Mutating a nanobody against the toxin RelE

An arginine projects from a strand of RelE, a bacterial addiction module toxin, placing a positive charge near a greasy patch of helical leucine and isoleucine side chains. The starting nanobody was modelled across both features. Every structure and outcome described here was computed, and none was measured.

Target: MAKKYVVVITPSAQKDLNEIKSYFTNVLKTSSNSVFEKFLEQVRILKNHPFTYSVHQDPLLKLIGYRVIPIDNYLMFYVVRGNVVQIHRVLYAKRNYMLLLGFEK

Starting nanobody: EVQLVESGGGVVQPGGSLRLSCAASGSTDGFEFIAWYRQAPGKQRELVALIDAYGYANSADSVKGRFTISRVNAKDTVYLQMNSLRPEDTALYYCYMVIIRNSIVNQYWGQGTLVTVSS

Co-folded model of the target and the binder:
Amino acid sequence: MAKKYVVVITPSAQKDLNEIKSYFTNVLKTSSNSVFEKFLEQVRILKNHPFTYSVHQDPLLKLIGYRVIPIDNYLMFYVVRGNVVQIHRVLYAKRNYMLLLGFEK
Amino acid sequence: EVQLVESGGGVVQPGGSLRLSCAASGSTDGFEFIAWYRQAPGKQRELVALIDAYGYANSADSVKGRFTISRVNAKDTVYLQMNSLRPEDTALYYCYMVIIRNSIVNQYWGQGTLVTVSS
Repeated sequence: MAKKYVVVITPSAQKDLNEIKSYFTNVLKTSSNSVFEKFLEQVRILKNHPFTYSVHQDPLLKLIGYRVIPIDNYLMFYVVRGNVVQIHRVLYAKRNYMLLLGFEK
Repeated sequence: EVQLVESGGGVVQPGGSLRLSCAASGSTDGFEFIAWYRQAPGKQRELVALIDAYGYANSADSVKGRFTISRVNAKDTVYLQMNSLRPEDTALYYCYMVIIRNSIVNQYWGQGTLVTVSS
């Protein structure tokens, strides 16, 4: 029987998603529907297959257990804690290139 | 701007304990992680332990079961409790903080506190 996971969107991630929606509406003057549909698709996949993306190789991100999913120009950061998948952040990739490569000194 | 000040380092015998403190001053709104790193003479800096903004704490394999990180929100202070200390734990211990504001990653380092484990 396949294991099911509960997916939780943290307050920080919810704030990130709200800011993305606001940016599309107020700056780009266009719909964010496509980005949000891709986000919801990843949430659906995570309920059954949270380990599809490996843990990041950066020592700090690895110790936290972060896994990273690219969604268009955004990066979705999540961890698996028991049977719960916690989505921690959804950040614009261009400004957060260091999070892709890791927190190097 | 954030400043980190470590304290609690010193000389201790093998098997002893120390508690390091990291005090943050300035605005820490948006912090993601606080971590302890250490650097022994002639070695690269290594991650020791971390705690995130949601209370998840973990320690590196080299110190797991001996070192515990914790946080006191009211004081903006992070502690590293070091038990069963060994000579190989001798190092300069640094506090490190990551803050993400407006999708910008900011990193802050303390100046370090020295821990010496010797007979």

Residues are numbered sequentially along each chain, without an antibody scheme. That arginine, target R89, formed a salt bridge with binder E32. Binder F33, L47 and L50 covered the patch formed by target L60, L63 and I64. Binder Y54, Y56 and N58 added contacts from CDR2, and V98 in CDR3 rested on target F103. Each variant was compared with its parent sequence, the best design up to that point.

The first variant carried Y96->W in CDR3, where the tyrosine only grazed target L60 and F103. It scored below the parent sequence. The tryptophan did settle against target F103, so the contacts leave the loss unexplained, though the larger ring may have been awkward to accommodate.

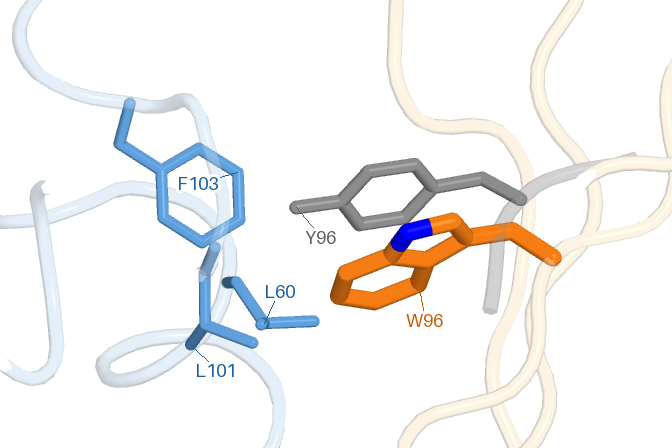
Y96->W near target L60, L101 and F103, with the old side chain gray, the new one orange and target residues blue. Dashes in these pictures mark polar contacts in a single prediction; only those that persist from model to model count as bonds in the text.

In CDR2, Y56->E replaced a tyrosine that lay against target I64 and R81 and hydrogen-bonded to the backbone of target L63. Predicted binding was greatly reduced, and the complex could not be modelled reliably. Glutamate might seem a natural partner for arginine, but it probably could not replace a ring covering nonpolar surface.

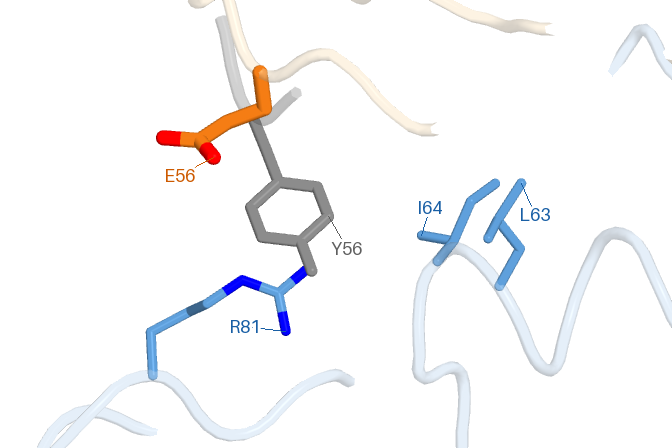
Y56->E with target L63, I64 and R81.

The mutation L50->Q altered a CDR2 leucine nestled against target L63 and I64. The result was a large predicted loss, with no dependable binding arrangement. Burying an amide among hydrocarbon side chains would likely strip away its water without supplying new hydrogen bonds.

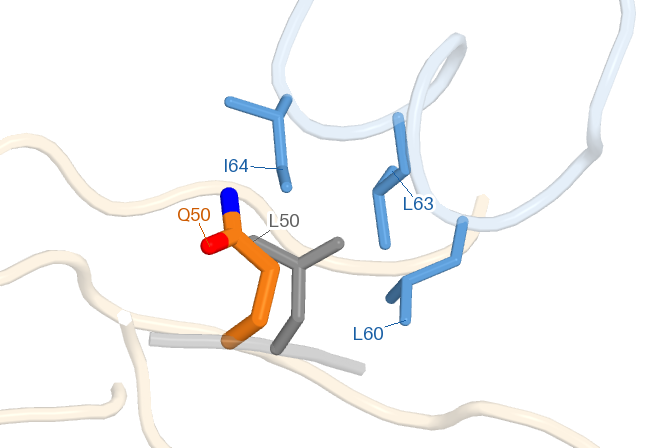
L50->Q beside target L60, L63 and I64.

In CDR1, E32->W changed the glutamate that lay along target R89 and paired with its charge. By the model, this variant was far less likely to bind, and its placement was uncertain. Loss of the salt bridge, added bulk or both could have been responsible.

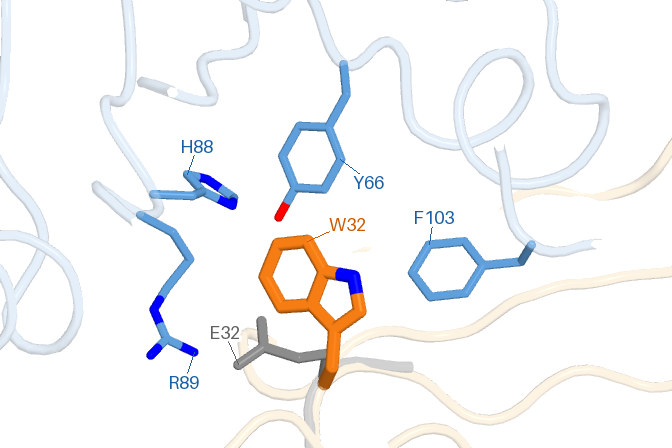
E32->W laid onto the parent's pose, with target Y66, H88, R89 and F103.

With Y56->D, a short acid replaced the tyrosine spanning target L63, I64 and R81. The variant scored far below the parent sequence and gave no trustworthy complex. Aspartate offers even less nonpolar surface than glutamate and presumably left target I64 poorly covered.

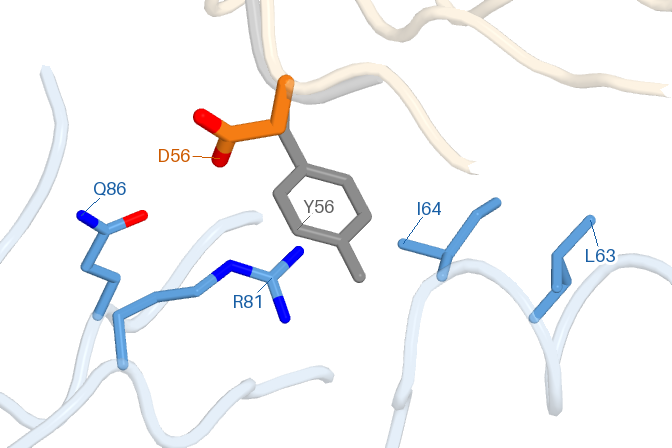
Y56->D laid onto the parent's pose, with target L63, I64, R81 and Q86.

Y56->N put a neutral amide in place of the same ring, again beside target L63, I64 and R81. It was predicted to weaken binding greatly, and no clear pose emerged. Since asparagine is uncharged, the losses at this position more plausibly reflected the missing tyrosine than an unwelcome negative charge.

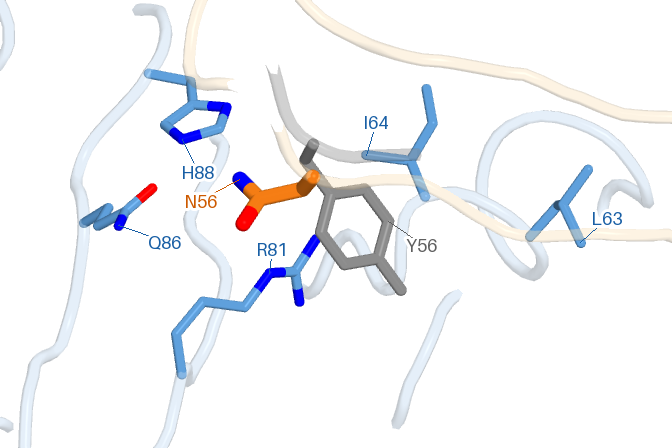
Y56->N with target L63, I64, R81, Q86 and H88.

The next variant combined Y56->D + N58->Y + V98->M. Besides the tyrosine's contacts with target L63, I64 and R81, binder N58 touched target L63 and hydrogen-bonded to its backbone, while binder V98 met target F103. A large predicted loss followed, without a reliable structure. Y56->D had done similar damage alone, so the other two mutations could not be judged.

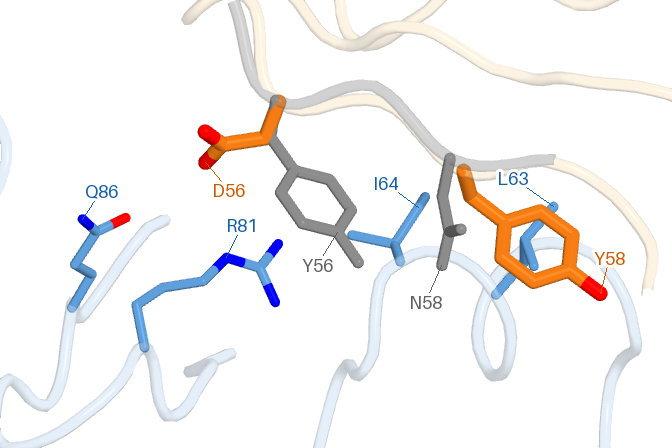
N58->Y and Y56->D laid onto the parent's pose, with target L63, I64, R81 and Q86.

F33->I + D52->E + N102->R changed all three CDRs. Binder F33 had rested on target L60, I64 and F103, binder D52 had brushed target R81 and H88, and binder N102 had no stable partner. Predicted binding was improved, and this variant became the parent sequence. Binder I33 still covered target L60 and I64, the longer E52 reached target R81 to form a salt bridge, and the backbone of binder R102 hydrogen-bonded to target R95. Binder Y54 also gained contact with target P11 and a hydrogen bond to the backbone of target S12. Any of these might have helped, and no single mutation could be credited.

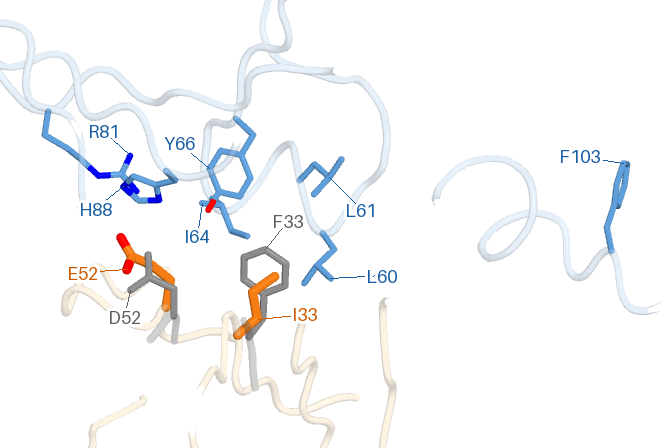
F33->I and D52->E with target L60, L61, I64, Y66, R81, H88 and F103.

In this background, Y54->E replaced a CDR2 ring that leaned on target T10 and P11 and hydrogen-bonded to the backbone and side chain of target S12. The variant was less likely to bind, by the model. Glutamate touched target T10 and H88 but no longer engaged P11 or S12, which may have mattered in this parent.

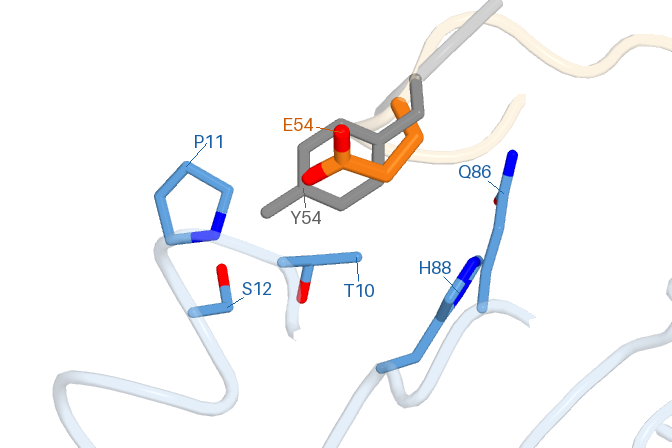
Y54->E with target T10, P11, S12, Q86 and H88.

I100->K introduced a charge in CDR3 where isoleucine lay against target R89 and L91. Predicted binding was sharply reduced, and the nanobody could not be placed with confidence. Lysine probably suited neither neighbor, repelling the arginine and giving the leucine a poorer hydrophobic partner.

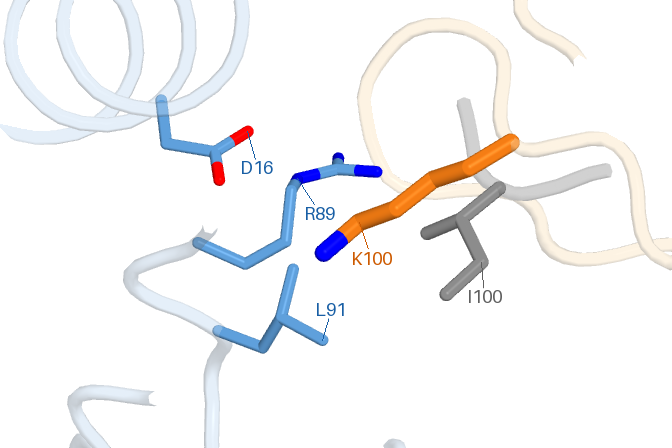
I100->K laid onto the parent's pose, with target D16, R89 and L91.

E52->Q neutralized the binder's salt bridge partner for target R81. Predicted binding was essentially unchanged, and E52 was retained. Glutamine instead touched target I64 and hydrogen-bonded to target Y66. Binder Y54 traded target T10 and P11 for H88, binder Y56 bonded to the backbone of target L63, and binder E32 lost its packing against target R89. The salt bridge at binder position 52 thus appeared replaceable, perhaps because the new contacts compensated.

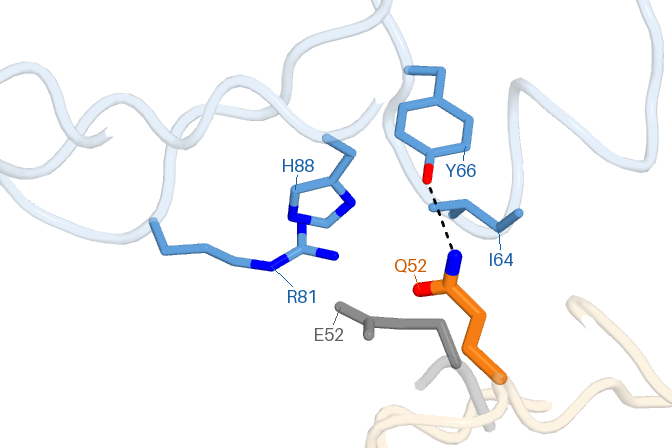
E52->Q among target I64, Y66, R81 and H88.

Y96->F removed the hydroxyl from a tyrosine that was now in light contact with target L60 alone. It scored above the parent sequence and was carried forward. Phenylalanine still only skimmed that leucine, but binder Y54 gained contact with target H88, and binder Q107 with target F103. Given the earlier tryptophan result, a modest, wholly nonpolar ring may have let the surrounding interface settle better, although the local contact did not explain the gain.

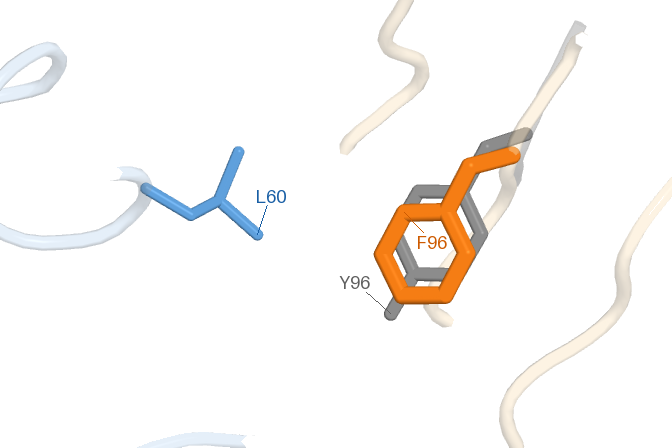
Y96->F beside target L60.

I104->V trimmed a CDR3 side chain that just reached target R95. The variant scored about level with the parent sequence and was not adopted. Valine made the same glancing contact, suggesting that the extra carbon contributed little.

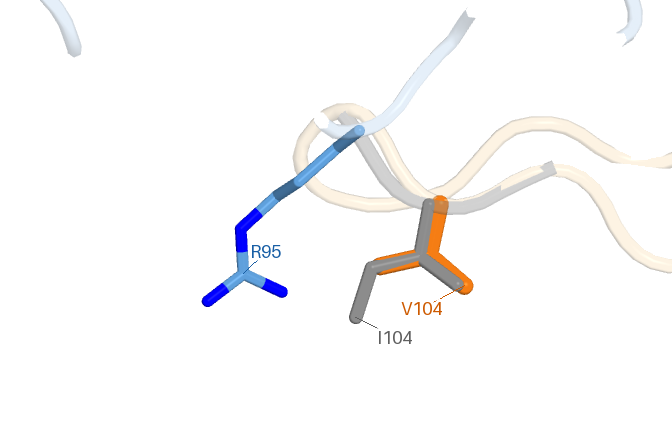
I104->V beside target R95.

N58->G removed the CDR2 side chain that sat against target L63 and hydrogen-bonded to its backbone. This was predicted to weaken binding. Glycine kept only a marginal contact, and a new hydrogen bond from binder Y56 to the same backbone apparently did not compensate. Greater flexibility may have added to the cost.

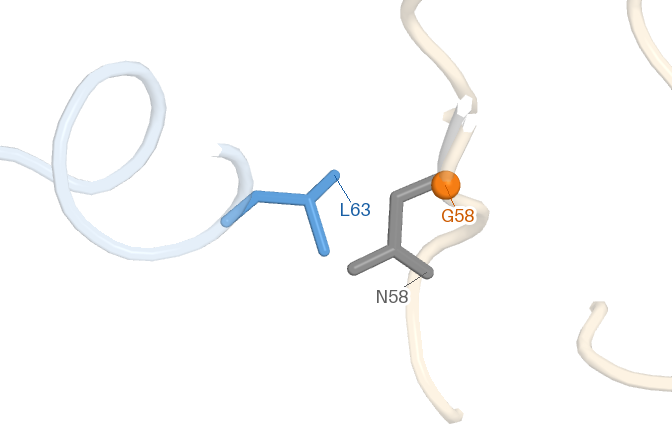
N58->G beside target L63.

S103->E changed a CDR3 serine whose backbone hydrogen-bonded to target N96. The outcome was a predicted loss. That bond disappeared, the new carboxylate lay close to target E19, and binder Y54 lost contact with target H88. Repulsion between the two acids was a likely cause.

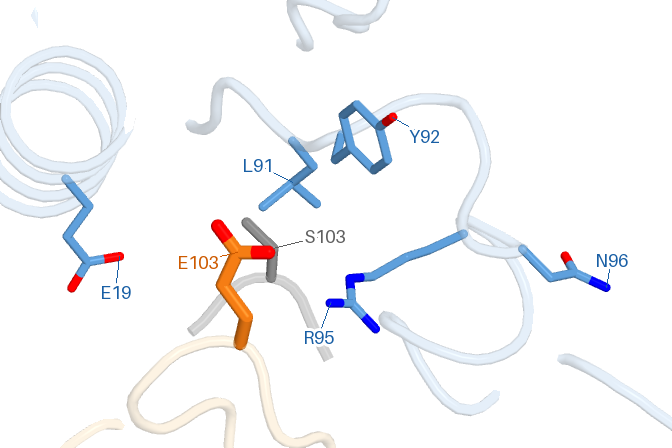
S103->E with target E19, L91, Y92, R95 and N96.

At the neighboring binder position, R102->G removed an arginine that made only faint contact with target E19. The variant scored far below the parent sequence. Glycine remained marginally in touch with that glutamate, but binder L50 parted from target L60, binder I100 parted from target L91, and binder Q107 shifted from target F103 to target G102. The direct contact could hardly explain so large an effect. Glycine may have loosened CDR3, or the arginine may have supplied longer-range attraction.

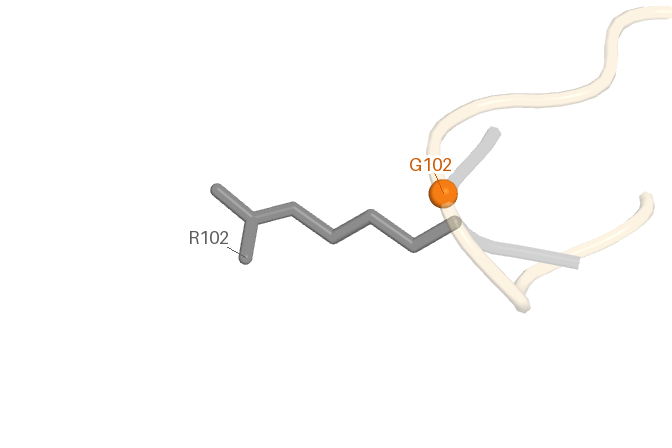
R102->G with the old binder laid onto the new pose and no target residue close enough to be drawn.

E32->D shortened the CDR1 acid paired with target R89. By the model, this variant was more likely to bind, and it became the parent sequence. Aspartate preserved the salt bridge, while binder F96 now sat firmly against target L60. A shorter side chain may have allowed a closer fit, with less flexibility to give up on binding.

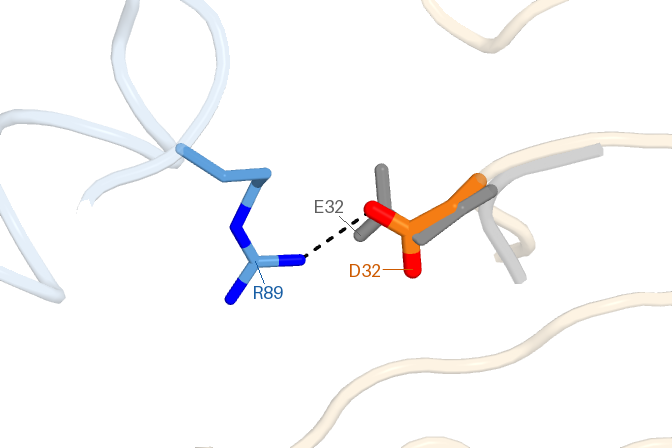
E32->D beside target R89.

Y54->E was then made in the parent carrying D32 and F96, where the tyrosine contacted target T10, P11 and H88 and hydrogen-bonded to target S12. Predicted binding was about unchanged, and the tyrosine stayed. As before, glutamate touched target T10 and H88, so its contacts did not explain the different outcome. A better fit elsewhere may have made the ring less important.

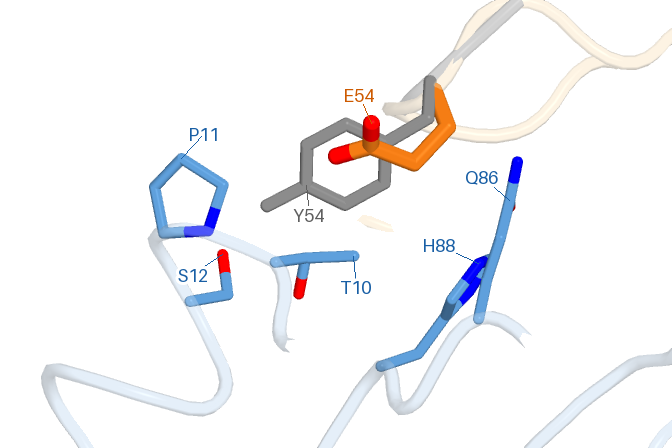
Y54->E with target T10, P11, S12, Q86 and H88.

L50->D + Y56->K + S59->D placed three charges in CDR2. The leucine had covered target L60, L63 and I64, the tyrosine had lain against target I64 and R81, and the serine had grazed target L63. Predicted binding was greatly reduced, with no credible pose. Charges probably suited this nonpolar patch poorly, in keeping with the single mutations at binder positions 50 and 56, but their separate effects were unresolved.

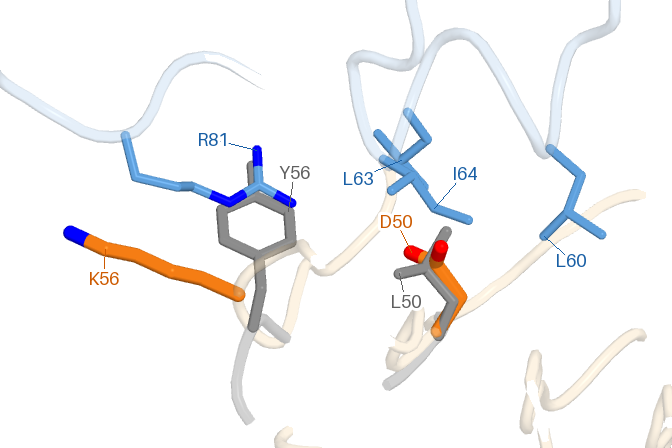
L50->D and Y56->K laid onto the parent's pose, with target L60, L63, I64 and R81.

The best design overall carried E32->D + F33->I + D52->E + Y96->F + N102->R. It scored far above the starting nanobody, and its interface was predicted with confidence.

Final nanobody: EVQLVESGGGVVQPGGSLRLSCAASGSTDGFDIIAWYRQAPGKQRELVALIEAYGYANSADSVKGRFTISRVNAKDTVYLQMNSLRPEDTALYYCFMVIIRRSIVNQYWGQGTLVTVSS

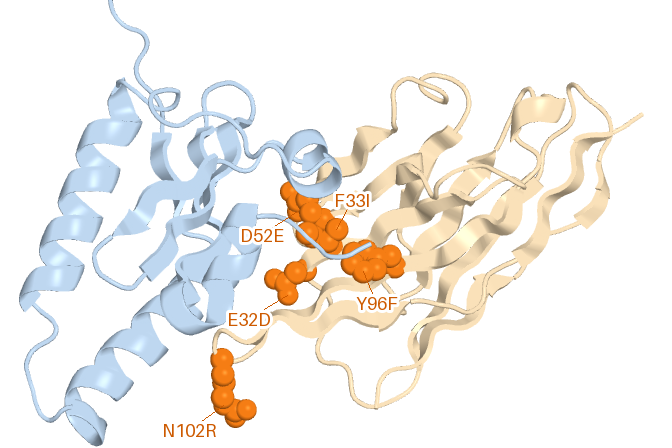
The whole final complex, with the target pale blue, the binder pale orange and side chains that differ from the start as orange spheres.

The predictions favored a nonpolar cover for target L60, L63 and I64, supplied by binder I33, L47, L50, Y56 and F96, with binder N58 hydrogen-bonding to the backbone there. Leucine at 50 and tyrosine at 56 tolerated none of the polar replacements tried, and phenylalanine was the best of three rings at 96. At target R89, the preferred partners were a short acid at binder 32 and a hydrophobic side chain at binder 100, which also covered target L91. Binder V98, V105 and Q107 lay against target F103, though none was tested alone. Arginine at binder 102 was strongly preferred to glycine for uncertain reasons, whereas binder 52 and 104 accepted conservative changes and the need for tyrosine at 54 depended on the background.

By the same predictions, a binder should avoid charges or small polar side chains at its positions 50 and 56, tryptophan at 32 or 96, lysine at 100, glycine at 58 or 102, and an acid at 103, where it would face target E19.